Q: The target is an HTH cro/C1-type domain-containing protein, or possibly one domain of it, and the binder is a nanobody.

Target sequence: MKSLKQFKEEQMKDADFVKEYEDIQPELDVIRAIVEARTSQNMTQKELAERTGINQADISKLENGTRNPSVNLLKRLAEGMGMALKIEFVPKQNI

Starting nanobody: EVQLVESGGGLVQPGGSLRLSCAASGFPFGAFIMYWVRQAPGKGLEWVSEISGRSGTTKYPDSVKGRFTISRDNAKNTLYLQMNSLRPEDTAVYYCAKFDIFSPDYSGDYRGQGTLVTVSS

Folding the sequences together gives this model.
Amino acid sequence: MKSLKQFKEEQMKDADFVKEYEDIQPELDVIRAIVEARTSQNMTQKELAERTGINQADISKLENGTRNPSVNLLKRLAEGMGMALKIEFVPKQNI
Amino acid sequence: EVQLVESGGGLVQPGGSLRLSCAASGFPFGAFIMYWVRQAPGKGLEWVSEISGRSGTTKYPDSVKGRFTISRDNAKNTLYLQMNSLRPEDTAVYYCAKFDIFSPDYSGDYRGQGTLVTVSS
Repeated sequence: MKSLKQFKEEQMKDADFVKEYEDIQPELDVIRAIVEARTSQNMTQKELAERTGINQADISKLENGTRNPSVNLLKRLAEGMGMALKIEFVPKQNI
Repeated sequence: EVQLVESGGGLVQPGGSLRLSCAASGFPFGAFIMYWVRQAPGKGLEWVSEISGRSGTTKYPDSVKGRFTISRDNAKNTLYLQMNSLRPEDTAVYYCAKFDIFSPDYSGDYRGQGTLVTVSS
């Protein structure tokens, strides 16, 4: 019988699984940044929709992880929140 | 804040079917790899299904392949497990879980109280 820890360790030996898992991590980081940025401005999804002209349902889908945002969409969101967009690439070391 | 609530378990005869549901909240459900695990009485956890967030790609162990189907509705933050051709050895408490391998003490993996499936004559 396997513990949940043992199961997860075995999954990380599957190259296809590892690739999919690694591919989603930057997307989760972007989603977290958007949600944190919006809430830091005390802004609802509805208010952000009004300021950007983006449909509120599309903002909701973005924050729920249903859609992958384009760079252009990120720029529009940043402007609507009164924030600057900065994107960094960091070396892989201790993931 | 992360919540996963399983439902749909019950008593069913061998060969029968059940559909489990898992209501999720508190995280961006659509981006996470989600999975079902089960725990038979006196046994450890066994993985029974997995579904990716974006691609909808599914994966199953041989013990349930062809009988179980995992699915998700990202608009409703809900995960499903359709279980067909049930056998007595499928008797277990079933849990849904979000996958987070970078939490070495499993604090990032979350599951609810589970839902009991009993397959018996």

Where does the nanobody sit?

A: On a mostly helical surface, where the target's hydrophobic Leu4, Phe7, Phe17, Tyr21 and Leu28 lie among charged and polar residues such as Lys8, Glu20, Glu27 and Asn64. Every structure and binding effect here is computed, not measured. Numbering runs sequentially along each chain, with no antibody scheme.

Q: Does the nanobody bind the target better with A31I?

A: Yes, it is predicted to bind better. In CDR1, Ala31 rests against the target's Leu28, while isoleucine also reaches Ile24 and Glu27. The larger hydrophobic side chain may cover this helix better, but the pose also shifts, bringing the binder's Tyr35 onto the target's Phe17, so the gain need not be local. This mutant becomes the working design.

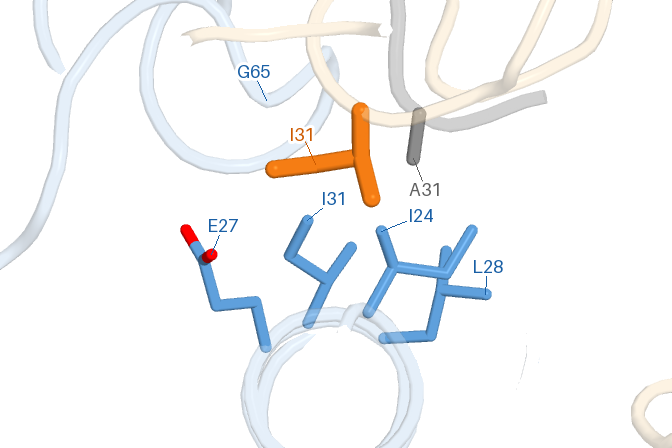
A31I, with the old side chain gray, the new one orange, and target Ile24, Glu27, Leu28, Ile31 and Gly65 blue. Dashes in these pictures mark polar contacts in a single prediction; only those that persist from model to model count as bonds in the text.

Q: Tell me plainly whether S107Y with Y110W helps or harms binding.

A: It helps, by prediction. In CDR3, Ser107 has no lasting target contact, whereas tyrosine brushes the target's Leu28, Ile31 and Arg32. Either ring at 110 only grazes target Leu4, and the binder's Asp105 loses its salt bridge to Arg32. These contacts hardly explain the gain, and neither change can be credited alone. Both join the working design.

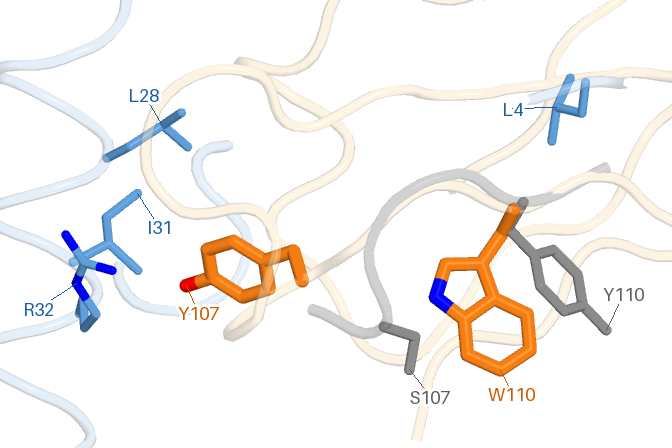
S107Y and Y110W with target Leu4, Leu28, Ile31 and Arg32.

Q: Does A97S with Y107F reduce affinity?

A: Yes, it reduces the predicted affinity. Position 97, at the base of CDR3, only skims target Leu4 either way. Phe107 settles against target Leu28, but the binder's Ser103 loses a hydrogen bond to target Arg32. That loss may matter, though the two changes cannot be separated. Neither is kept.

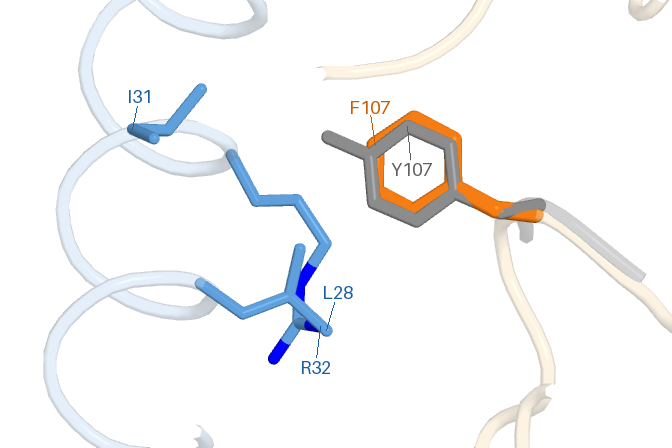
Y107F with target Leu28, Ile31 and Arg32.

Q: Is the mutant with F29R and I31T better, worse or a tie?

A: Far worse, as computed. In the working design, Phe29 makes a backbone hydrogen bond with target Asn64, and the binder's Ile31 lies against a target patch including Ile24 and Leu28. The mutant cannot be placed reliably, so its contacts are unknown. Replacing hydrophobic residues with a charged and a polar one may unsettle CDR1, and both changes are dropped.

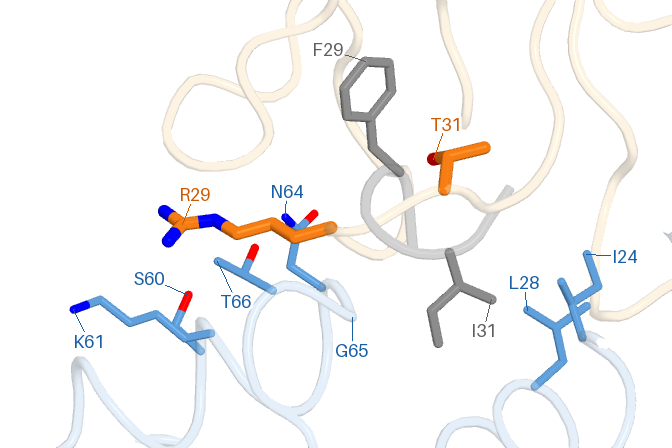
F29R and I31T overlaid on the earlier pose, with target Ile24, Leu28, Lys61 and Asn64.

Q: Is the mutant with P28T and Y106S going to bind worse?

A: Yes, it is expected to bind much worse. Pro28 in CDR1 sits against the target's Ile31 and Asn64, and Tyr106 in CDR3 against its Arg32 and Glu36. No dependable pose emerges once they are replaced. Losing proline's rigidity, tyrosine's broad ring or both could be responsible. The working design stands.

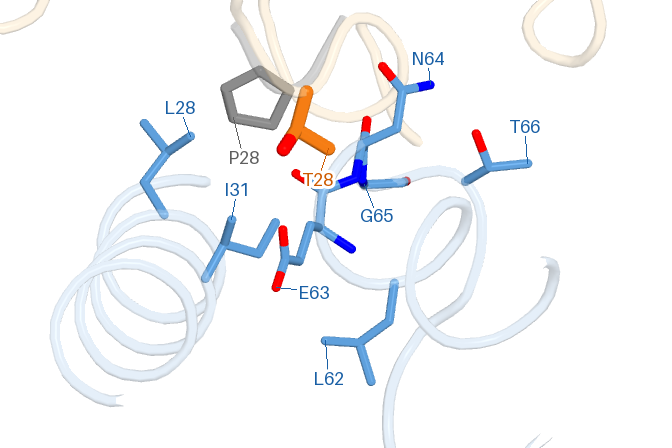
P28T overlaid on the earlier pose, with target Leu28, Ile31, Glu63 and Asn64.

Q: Is the interaction likely to be reinforced by R54F with Y106S?

A: No, it is predicted to be badly undermined. Arg54 in CDR2 forms a salt bridge with target Glu27 and a hydrogen bond to the backbone of target Gly65. Phenylalanine touches both but can form neither bond. Ser106 keeps only a faint touch on target Arg32 and none on Glu36. Either loss could contribute, and neither change is kept.

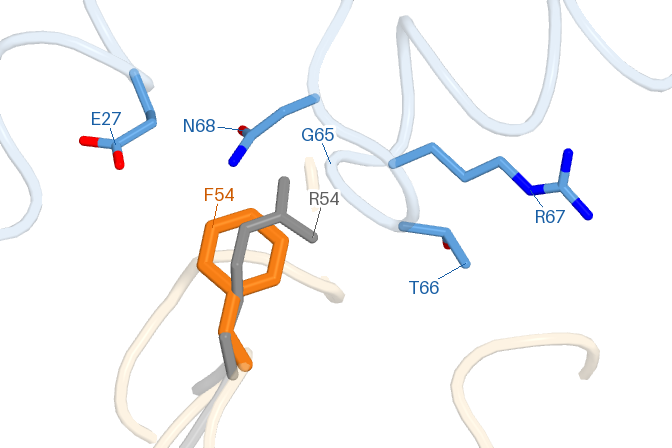
R54F with target Glu27, Gly65, Thr66, Arg67 and Asn68.

Q: Does the nanobody bind better with G30L?

A: No, predicted binding is about the same. Gly30 in CDR1 shares a backbone hydrogen bond with target Asn64, while leucine leans on target Gly65 instead. The binder's Phe29 and Asn77 also lose their bonds to Asn64, and its Gln39 meets target Met1. New packing may offset the lost bonds. Glycine stays.

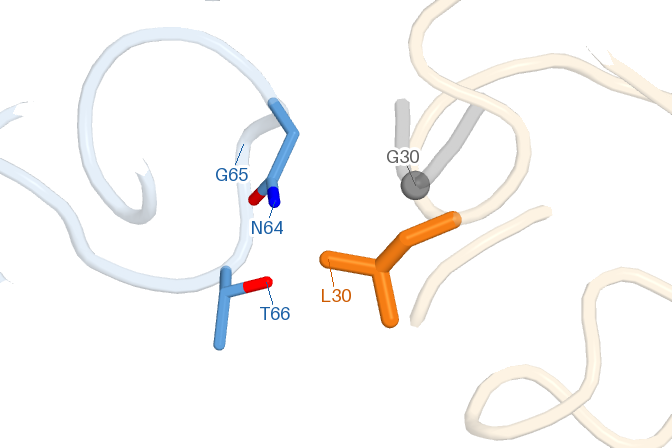
G30L with target Asn64, Gly65 and Thr66.

Q: Does F29T help or harm binding?

A: It harms predicted binding greatly, leaving no trustworthy pose. Phe29 bonds to target Asn64 through its backbone, which threonine could also do, so that contact does not explain the result. The aromatic ring may support the shape of CDR1, which would also fit the mutant containing F29R. Phe29 stays.

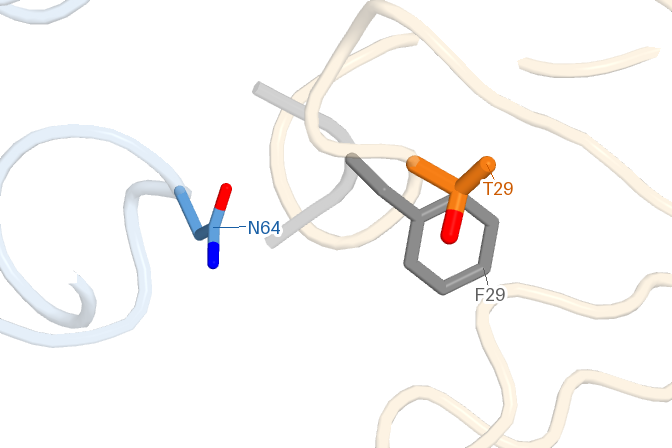
F29T with target Asn64.

Q: Does I33P with F102L reduce affinity?

A: No, the modelled affinity is about unchanged. In CDR1, proline keeps isoleucine's contacts with target Glu20 and Tyr21 but misses Ile24. In CDR3, leucine keeps phenylalanine's contacts with target Tyr21 and Gln25 but misses Glu22. The binder's Phe32 now reaches Tyr21 too, perhaps compensating for the smaller side chains. Neither change is adopted here.

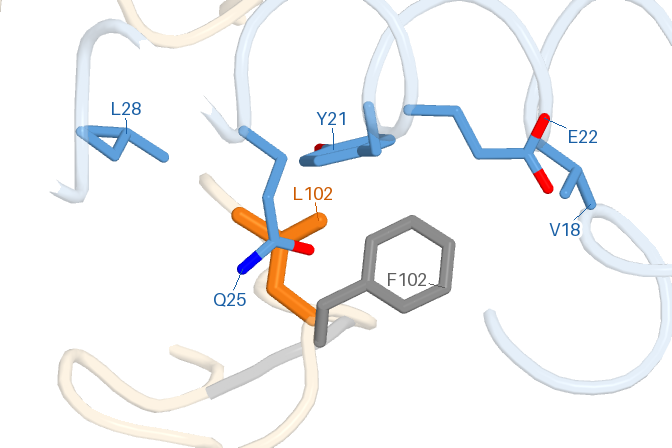
F102L with target Val18, Tyr21, Glu22, Gln25 and Leu28.

Q: How would you label D100T: better, worse or a tie?

A: Worse, by prediction. Both residues at this CDR3 position bond to target Lys8 through the backbone. Elsewhere, contacts are traded: the binder's Phe29 loses its bond to target Asn64, for example, while its Asn74 gains one. No clear cause emerges, and Asp100 remains.

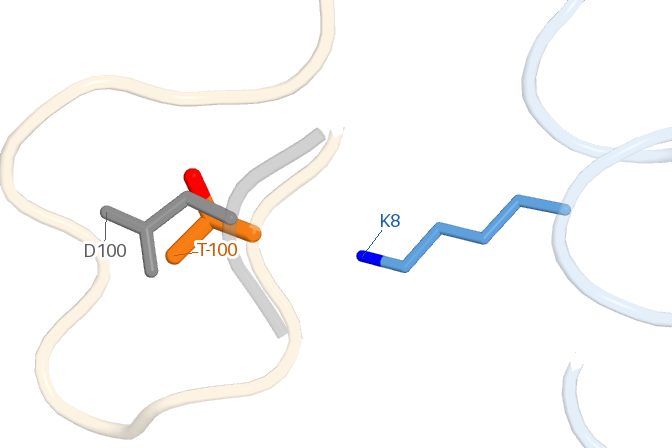
D100T with target Lys8.

Q: Will the mutant with G30E and D109N bind worse?

A: Yes, far worse in the prediction, with no reliable placement. Gly30 bonds to the backbone of target Asn64, and glutamate may restrict the loop there. Asp109 in CDR3 forms a salt bridge with target Lys8, which neutral asparagine cannot reproduce. Either change could be at fault, and both are discarded.

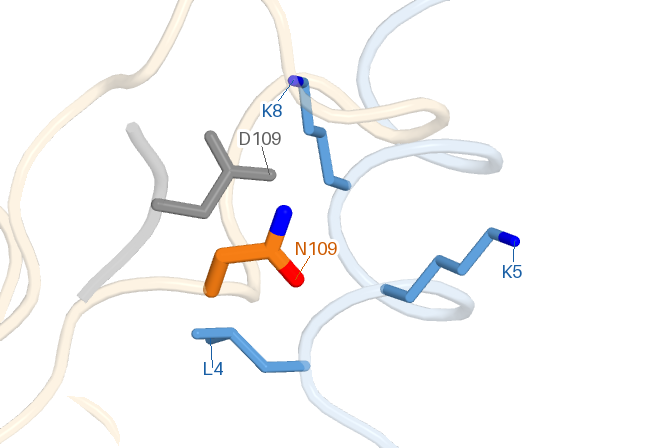
D109N overlaid on the earlier pose, with target Leu4, Lys5 and Lys8.

Q: Are P28T and F99M likely to reinforce the interaction?

A: No, they are expected to weaken it severely, and the mutant's pose is uncertain. Phe99 in CDR3 nestles among the target's Leu4, Phe7, Lys8 and Tyr21, where flexible methionine may be a poor substitute for a flat ring. But Pro28, which meets target Ile31 and Asn64, is replaced too, so the blame cannot be assigned. Neither change is kept.

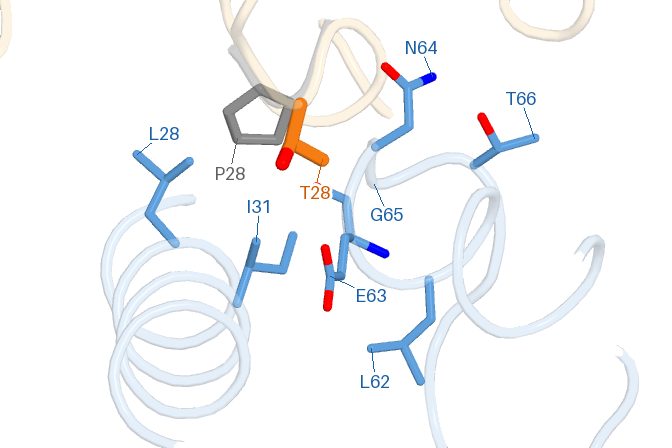
P28T overlaid on the earlier pose, with target Ile31, Glu63, Asn64 and Gly65.

Q: Does the nanobody bind better with D109G?

A: No, it is predicted to bind far worse. Asp109 lies against target Lys8 and pairs with its charge, while glycine makes no stable contact. The binder's Phe99 also loses its backbone bond to target Tyr21. This lone change suggests that the salt bridge matters, although glycine may also loosen CDR3. Asp109 stays.

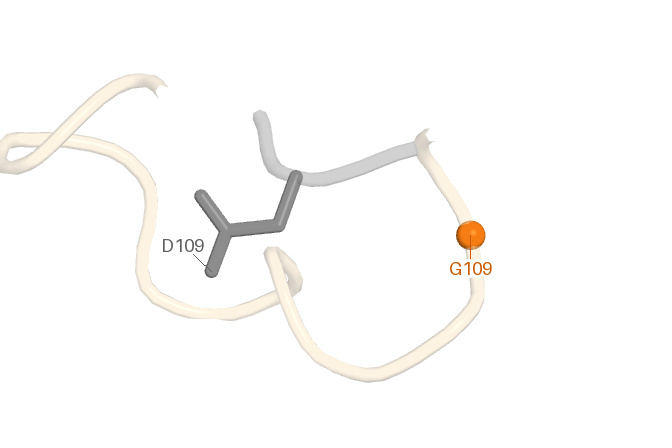
D109G, with the old binder overlaid on the new pose.

Q: Plainly, does D100N with P104T help or harm?

A: It harms computed binding by a wide margin. Asn100 retains the backbone bond to target Lys8, and neither residue at 104 holds a target contact. Nearby, however, the binder's Ser103 loses its hydrogen bond to target Arg32. Removing a charge and a rigid proline may alter how CDR3 is held. The working design is unchanged.

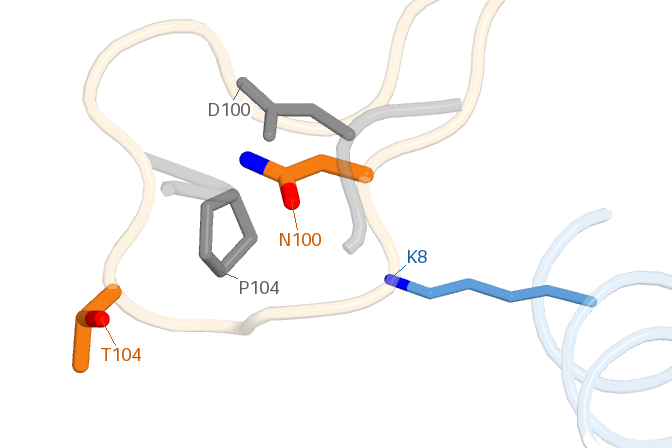
D100N and P104T with target Lys8.

Q: Does I31A with I33P reduce affinity?

A: No, it raises the predicted affinity. Alanine only brushes the patch that the binder's Ile31 covers, while Pro33 preserves the contacts with target Glu20, Tyr21 and Ile24. The binder gains hydrogen bonds from Phe29 and Asn74 to target Asn64, and from Arg54 to target Asn68, though its Lys59 loses a salt bridge to Glu20. Since isoleucine beats alanine in the starting design, the preference at 31 may depend on its surroundings, with alanine and proline together seating CDR1 better. Both enter the working design.

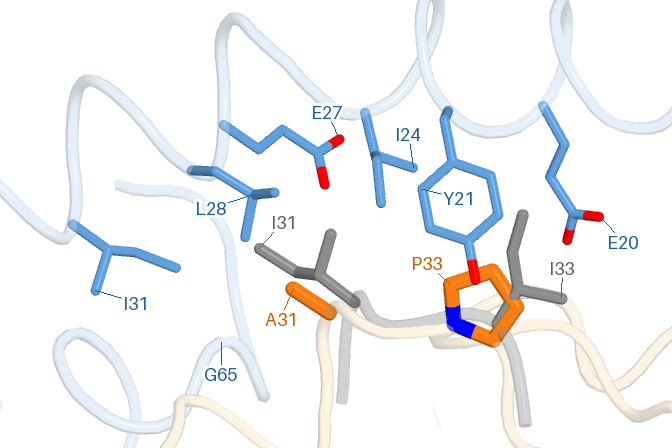
I31A and I33P with target Glu20, Tyr21, Ile24, Glu27 and Leu28.

Q: Is E50K with D109W better, worse or a tie?

A: Far worse, as modelled. Glu50 in CDR2 sits near the like charge of target Glu20, whereas lysine pairs with target Asp14, bonds to Gln11 and touches Phe17. Tryptophan at 109 trades the salt bridge with target Lys8 for contact with Leu4. That loss may outweigh any benefit from lysine, consistent with D109G, but E50K is not assessed alone. Both are dropped.

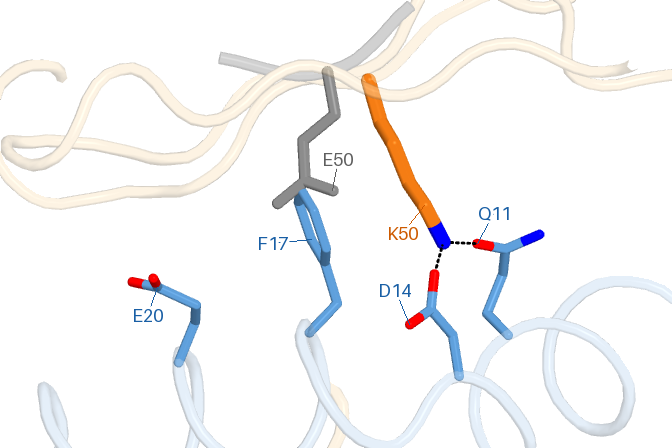
E50K with target Gln11, Asp14, Phe17 and Glu20.

Q: Which design comes out best overall?

A: The one differing from the start by I33P, S107Y and Y110W. It is predicted to bind far better than the start, with moderate confidence in its interface.

Final sequence: EVQLVESGGGLVQPGGSLRLSCAASGFPFGAFPMYWVRQAPGKGLEWVSEISGRSGTTKYPDSVKGRFTISRDNAKNTLYLQMNSLRPEDTAVYYCAKFDIFSPDYYGDWRGQGTLVTVSS

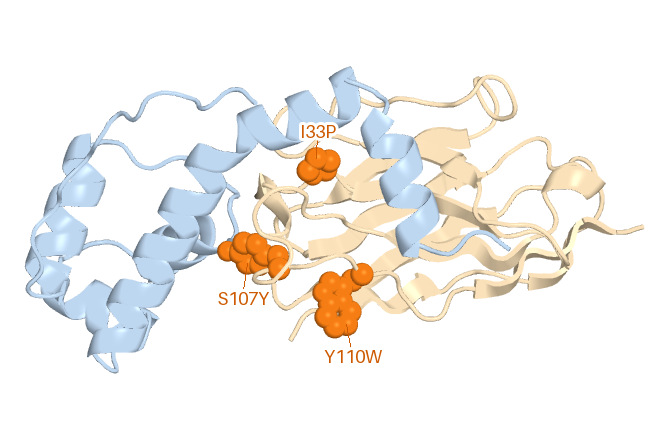
The final complex, with the target pale blue, the binder pale orange and side chains that differ from the start as orange spheres.

Q: What does this target want from a binder?

A: The predictions favor hydrophobic cover for its helices, supported by matched charges. The binder's Phe99, Ile101 and Phe102 gather around target Tyr21, while its framework Val37, Leu45 and Trp47 cover target Phe7. An acidic residue at binder position 109, facing target Lys8, has the clearest support among the charges. Arginine at 54, facing target Glu27, and aromatic residues at 99, 106, 107 and 110 are also favored, though only on evidence from paired changes.

In CDR1, the predictions favor Pro28, Phe29 and Gly30 lying along target Asn64, with compact Ala31 and Pro33 together. They disfavor removing the charge at 109, putting a polar residue at 29 or replacing Asp100. The last two bond to the target through their backbones, so a side chain without a target contact is not necessarily free to change.